Substitutions in a minibinder against PhnL

The target is alpha-D-ribose 1-methylphosphonate 5-triphosphate synthase subunit PhnL from Ruegeria.

Target sequence: MIELINVSKSFTLHNQGSAVIPVMQGASLNVAAGECVALTGASGAGKSTLMRVVYGNYLAASGRVLVGGLDVAKAEPREILALRRETLGYVSQFLRVVPRVPTLEVVAEPLLAVGCDKQAALDKAAGLLRRLNIPERLWSLSPTTFSGGEQQRVNIARGFAHDYPAMLLDEPTASLDAQNRETVLSLIEEAKERGAAIVGIFHDVEARNRVCDREINVSEFTPGMVA

Starting binder: QKSFRTLEFDTKSELLDEIYMFLEDYLDDEYLDVDDMEEFLLSIRDPGDGKDLPKILKRLVKKNRDKSKKEIVKLIKEVIEKFQ

Predicted starting complex, target first:
Amino acid sequence: MIELINVSKSFTLHNQGSAVIPVMQGASLNVAAGECVALTGASGAGKSTLMRVVYGNYLAASGRVLVGGLDVAKAEPREILALRRETLGYVSQFLRVVPRVPTLEVVAEPLLAVGCDKQAALDKAAGLLRRLNIPERLWSLSPTTFSGGEQQRVNIARGFAHDYPAMLLDEPTASLDAQNRETVLSLIEEAKERGAAIVGIFHDVEARNRVCDREINVSEFTPGMVA
Amino acid sequence: QKSFRTLEFDTKSELLDEIYMFLEDYLDDEYLDVDDMEEFLLSIRDPGDGKDLPKILKRLVKKNRDKSKKEIVKLIKEVIEKFQ
């Protein structure tokens, strides 16, 4: 479902003598349907860059990046937009929304984007908000005014609204109490049971041990690790 | 060689999501500098008729290249807020 084949990525520091900073070299990995893989490695080791290359923000310098059979590195812009709507979900570390959009609509939006019936989308969004302990009085409000913990729970609800065949999760249990952490881990397990291929960053070792099938240390892809 | 792919969007919400995602990376990653911000803004297309948000932000960044990452991100967010 998610496959990297000899992927390399570098950045150029143009205002520092055009120094080239290689972040990944020869990165290969494969995530099967129903498999959850944890990315590990030190801060700055390229975990986020790998996710951005898979999601299609960053252009790989070489290699192939396959999601659901589409080579993201070569795809046309409209193909990336369709991939993100239908196939590849991304739960980032922070909620990003346009102001003045009600929380219920924020969570329902991914379902509407794939043509789900409006009432069915709203019903599913409401169910997720209840599971994540967002009080009904908040559903008509924009989430931009909520606490960080509330925003993270809305972020999770949005990310799990559509049943994506592939998912990228950036610290999905961060800033959550024990009850809501348990709910997020259950959502991940449910996604795995429906066959989702998942790549995640989990600093919480207990969460990682529960939901992840294996780990990949991204430092292994950093140039200069051959010593 | 290009660091960012060309992206198109159907809605302003999709465009803004992409911009905010890059702002997180820009603040967090030492490998990204102001030239990368300008390249990123050239890679994304506004879905609407009328004001072209990426073009507006590109001019803002060009005028403020000497400011810190935090200051540039703050200015970008202020423009986005007024755009709403």

All structures and binding effects here are computed, and only experiments could confirm them.

The first mutant pairs Leu7Lys with Glu8Phe in the binder's N-terminal loop, where Leu7 rests on target Ile80 and Glu8 on target Pro77. The result is a looser predicted binder than the baseline, the best design so far, which stays in place. Phe8 still meets Pro77, while Lys7 leaves Ile80 to hydrogen-bond with the backbone of target Asn57. That puts its positive charge near target Arg84, probably a poor trade for a hydrophobic contact.

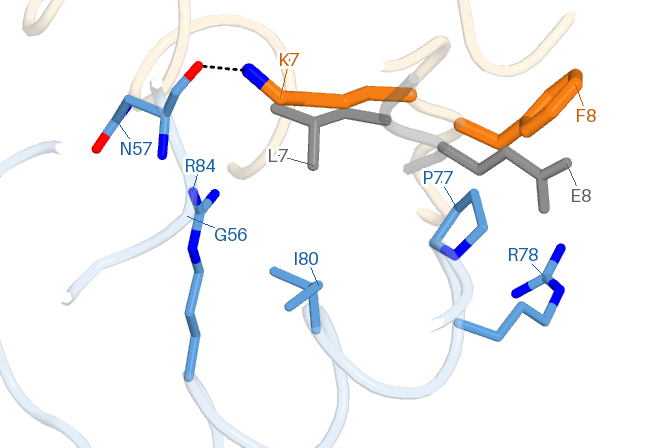
Leu7Lys and Glu8Phe near target Asn57, Pro77, Ile80 and Arg84, with old side chains gray, new ones orange and target residues blue. In every panel, a dashed line is a polar contact in that particular model; only those that persist from model to model count as bonds in the text.

Asp10Leu and Tyr31Gly alter two binder loops. Asp10 forms salt bridges with target Arg78 and Arg85, and Tyr31 lies against target Phe11, Ile21 and Val23. Under these substitutions, predicted affinity falls steeply. The mutant cannot be placed reliably on the target, so its contacts are unknown, but losing either the charge pairing or the ring could be costly.

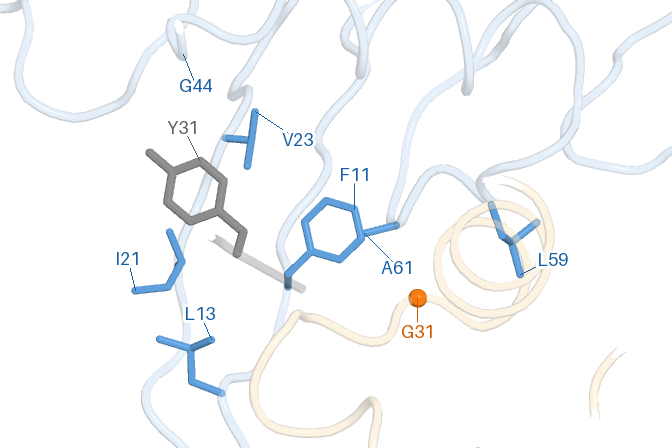
Tyr31Gly laid onto the earlier design's pose, near target Phe11, Ile21 and Val23.

Next come Ser3Thr and Phe4Leu. Binder Ser3 hydrogen-bonds with target Lys9 and Leu59 and touches Phe11, while binder Phe4 contacts target Phe11 and Tyr58. With both included, the binder is expected to underperform the baseline. Thr3 keeps the serine's contacts, but Leu4 reaches only Tyr58, and binder Leu7 slips off target Ile80. The smaller side chain at position 4 may support this loop less well.

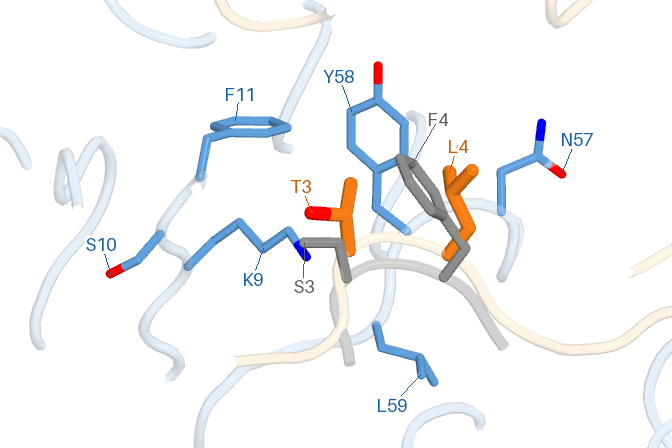
Ser3Thr and Phe4Leu beside target Lys9, Phe11, Tyr58 and Leu59.

Phe9Met and Glu30Lys change peripheral loop residues: Phe9 grazes target Arg78 and Leu81, and Glu30 grazes target Leu13. Should both be made, recognition is predicted to deteriorate. Met9 only brushes Leu81, Lys30 finds no lasting partner, and binder Phe4, Thr6 and Leu7 lose packing, which suggests an indirect disturbance of the N-terminal loop.

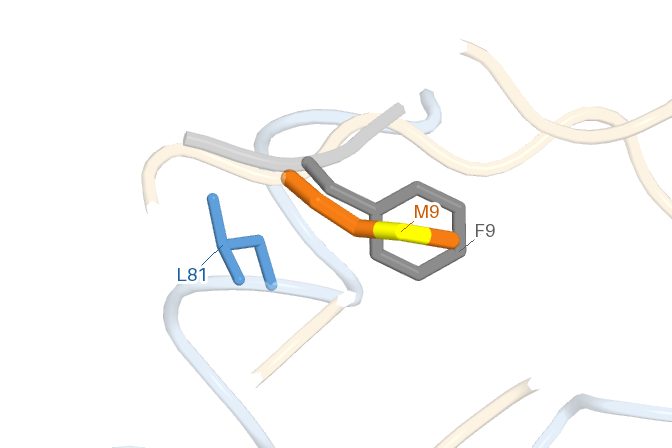
Phe9Met beside target Leu81.

Arg5Glu comes with Leu7Ile. Binder Arg5 lies against target Gly56, Asn57 and Ile80 and hydrogen-bonds to the target backbone, and Leu7 also touches Ile80. The prediction flags a large affinity loss. The binder shifts, Ile7 sits on target Pro77, and binder Ser3 loses its hold. Glu5 ends up near target Glu76, so repulsion may contribute.

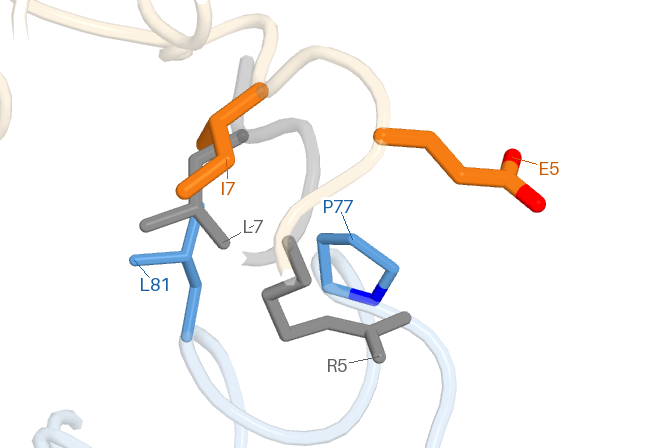
Arg5Glu and Leu7Ile near target Pro77 and Leu81, with the old binder laid onto the new pose.

Phe4Asp and Gln84Asn sit near opposite ends of the binder, where Phe4 contacts target Phe11 and Tyr58 and Gln84 rests on target Pro99. This mutant is modelled as a looser binder than the baseline. Neither new residue keeps a stable contact, and binder Ser3 detaches too. A small, charged aspartate is probably ill suited to an aromatic patch.

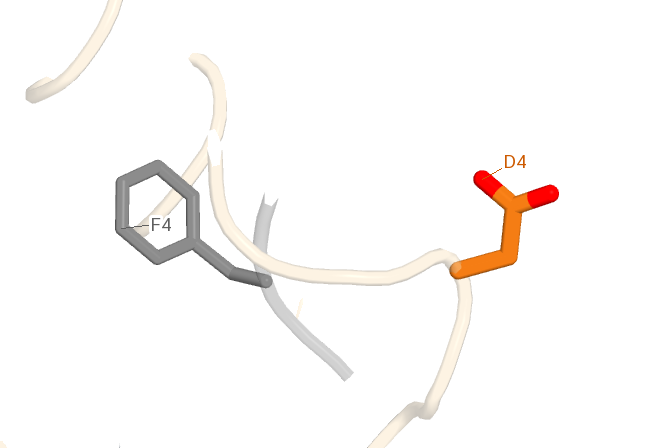
Phe4Asp, with the old binder laid onto the new pose and no target residue close enough to draw.

Ser3His is combined with Ser43Ala. Binder Ser3 contacts target Lys9, Phe11 and Leu59, whereas Ser43, in the binder's second helix, has no regular target partner. Under this pair, predicted affinity goes up, and the mutant becomes the baseline. His3 engages the same target residues, now bonding to Lys9 through its side chain, and binder Lys2, Leu7 and Phe9 gain packing, though some neighboring contacts lapse. Histidine may offer useful reach, while alanine may stabilize the helix; the two effects cannot be separated.

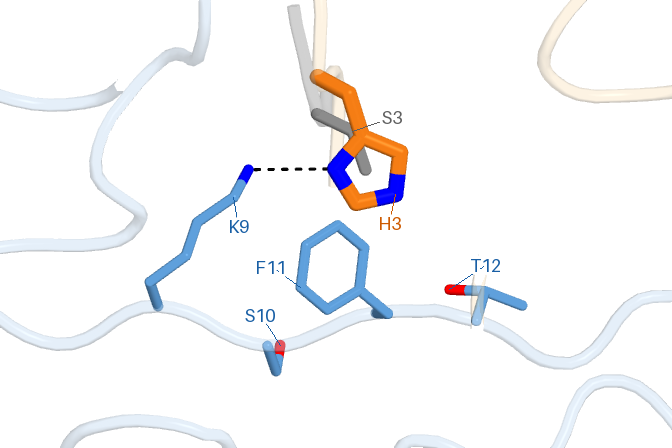
Ser3His beside target Lys9, Ser10, Phe11 and Thr12.

Glu14Asn and Asp33Ala each remove a negative charge. Glu14, in the binder's first helix, pairs with target Arg85, and loop residue Asp33 skims target His14 and Asn15. With these included, the binder is expected to track the baseline closely, and neither is kept. Asn14 gives up the salt bridge and Ala33 has no lasting contact, so both original interactions seem dispensable.

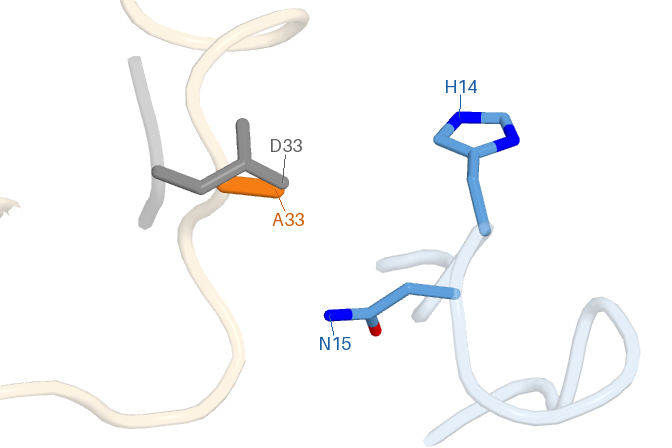
Asp33Ala near target His14 and Asn15.

Arg5Gln and Glu8Pro return to the N-terminal loop. In the baseline, Arg5 hydrogen-bonds to the backbone of target Gly56 and Val72 and packs against Gly56, Leu59 and Ile80, while Glu8 only brushes target Leu81. Should both be made, predicted recognition improves, so this mutant becomes the baseline. Gln5 keeps Ile80 and forms a backbone hydrogen bond with target Asn57. Pro8 nestles against target Pro77, Arg78 and Leu81, with a backbone hydrogen bond to Arg78. Proline may stiffen the loop in a shape that fits this helix, and neutral glutamine would avoid the repulsion suspected for Glu5.

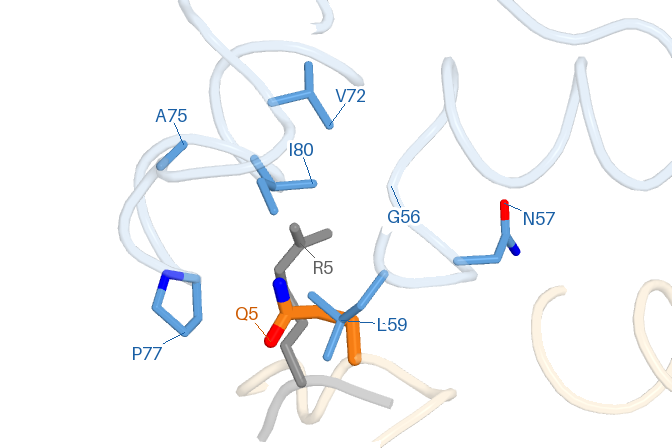
Arg5Gln among target Gly56, Asn57, Leu59, Val72 and Ile80.

Leu16Val, in the first helix, accompanies Asp29Phe in the following loop. Leu16 lightly touches target Arg96 and Val97, and Asp29 lies at the edge of target Gly44, Ser48 and Thr49. The prediction flags a large drop in affinity. Val16 packs against target Val98 and Phe29 against Ser48, but binder Glu18, Phe22 and Glu24 lose contacts. A bulky ring in this polar spot may displace the helix, and valine is also a poorer helix former.

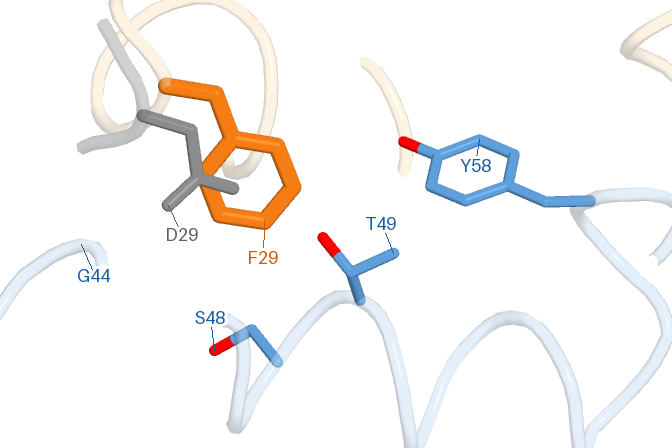
Asp29Phe near target Gly44, Ser48, Thr49 and Tyr58.

Phe22Tyr is tested with Gln84Met. Phe22, in the first helix, leans on target Tyr58, and the terminal Gln84 on target Pro99. The result is a much looser predicted binder than the baseline. Met84 keeps Pro99 and adds a backbone hydrogen bond to target Arg100, but Tyr22 hardly meets Tyr58, and binder Glu24 loses its bond to target Gln93. The added hydroxyl may fit badly, though the contacts do not fully explain so large a loss.

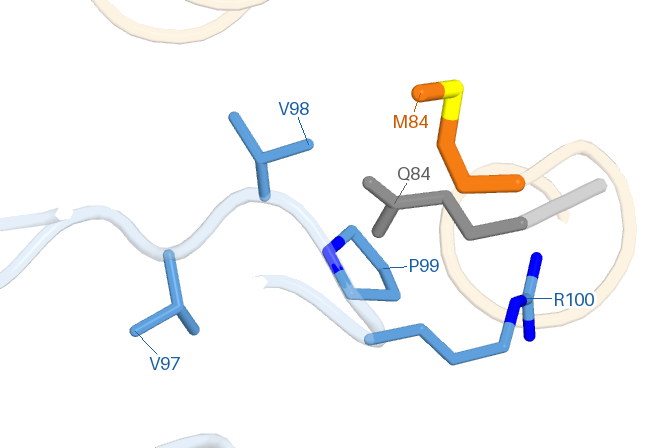
Gln84Met beside target Val97, Val98, Pro99 and Arg100.

Tyr20Gln and Tyr31Phe replace two tyrosines. Tyr20, in the first helix, covers target Phe94 and Arg96, while Tyr31 packs against target Phe11, Ile21 and Val23 and hydrogen-bonds to Thr49. Under these substitutions, computed affinity goes down sharply. Gln20 retains only Phe94, and Phe31 keeps its packing but cannot bond to Thr49. Both the ring at 20 and the hydroxyl at 31 may matter.

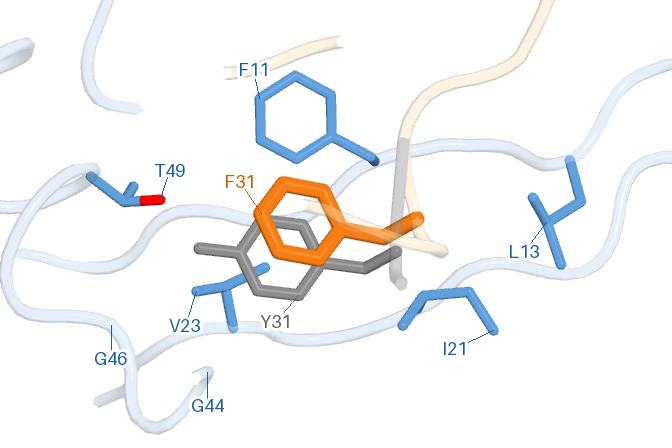
Tyr31Phe among target Phe11, Ile21, Val23 and Thr49.

Tyr31Phe, at the same site by target Phe11 and Thr49, now comes with Lys82Asn, in the binder's fourth helix and without a regular target partner. With these included, the binder is expected to underperform the baseline. Phe31 loses the Thr49 bond and the contact with target Ile21. Because Asn82 also stays clear of the target, the missing hydroxyl is the likelier cause, and the steeper fall in the previous mutant hints that Tyr20 contributes too.

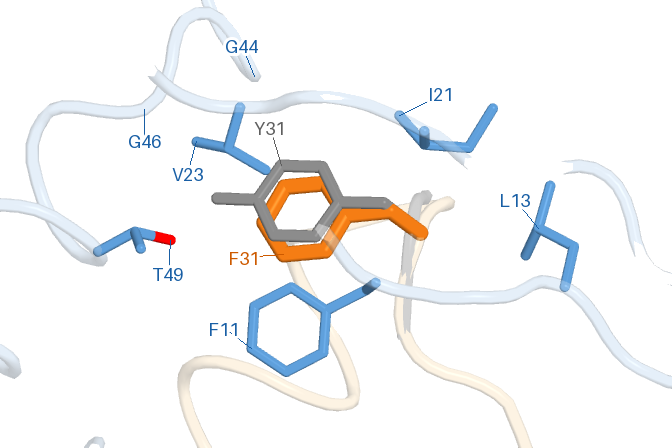
Tyr31Phe near target Phe11, Ile21, Val23 and Thr49.

Lys12Leu is paired with Asp29Phe. Lys12, in the first helix, skims target Val98, and Asp29 borders target Gly44, Ser48 and Thr49. Should both be made, predicted recognition deteriorates greatly. Leu12 makes no lasting contact, Phe29 again presses on Ser48, and binder Glu18 and Phe22 again lose packing on target Asn57 and Tyr58. The repetition points toward Phe29, although it is never tested alone.

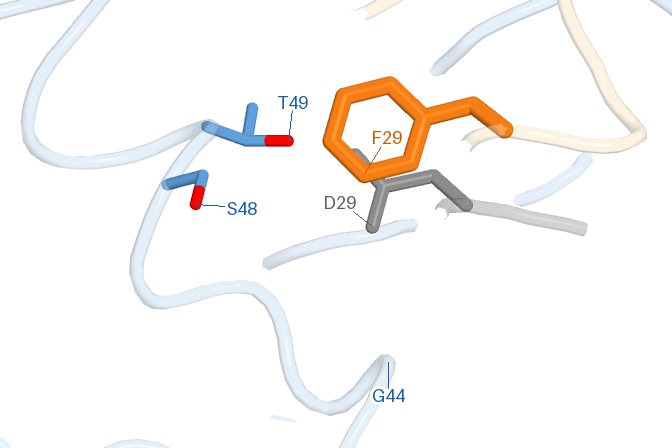
Asp29Phe beside target Gly44, Ser48 and Thr49.

Asp17Glu and Asp35Glu lengthen acidic side chains in the first and second helices. Asp17 forms a salt bridge with target Arg158, and Asp35 touches target His14. The prediction flags little change in affinity, and the baseline stands. Both interactions survive and Glu17 adds packing on target Arg96, so these sites appear to tolerate either length.

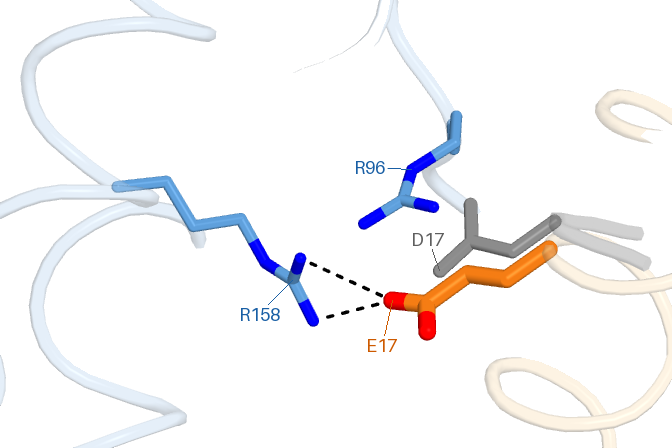
Asp17Glu beside target Arg96 and Arg158.

The best design carries Ser3His, Arg5Gln, Glu8Pro and Ser43Ala, and is predicted to bind far better than the starting binder.

Final binder: QKHFQTLPFDTKSELLDEIYMFLEDYLDDEYLDVDDMEEFLLAIRDPGDGKDLPKILKRLVKKNRDKSKKEIVKLIKEVIEKFQ

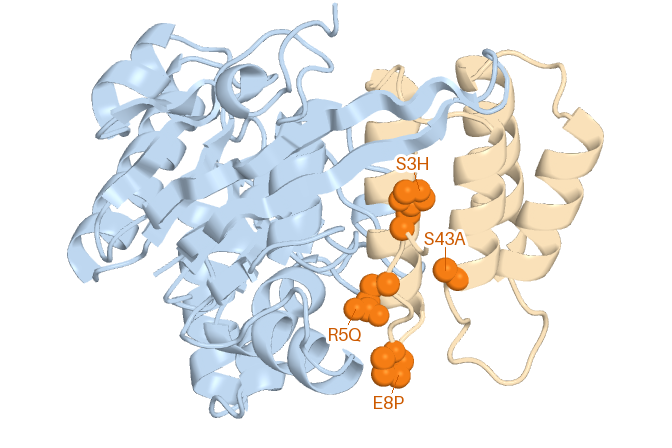
The final complex, with the target pale blue, the binder pale orange and side chains that differ from the start as orange spheres.

The predictions favor a binder whose N-terminal loop fits the target closely: histidine at 3 by target Lys9, an aromatic ring at 4 by Phe11 and Tyr58, neutral glutamine at 5, and leucine at 7 and proline at 8 against Pro77, Ile80 and Leu81. They also favor keeping binder Tyr20 on target Phe94 and Arg96, Phe22 on Tyr58, and Tyr31, whose ring meets a hydrophobic patch while its hydroxyl reaches Thr49. Acidic residues at binder positions 10, 17, 18, 24 and 25 complement the target's arginines in the model, although the acid at 14 seems optional.

The predictions disfavor negative charge at binder positions 4 and 5, positive charge at 7, and a bulky ring at 29. Because substitutions come in pairs, each of these preferences remains an inference.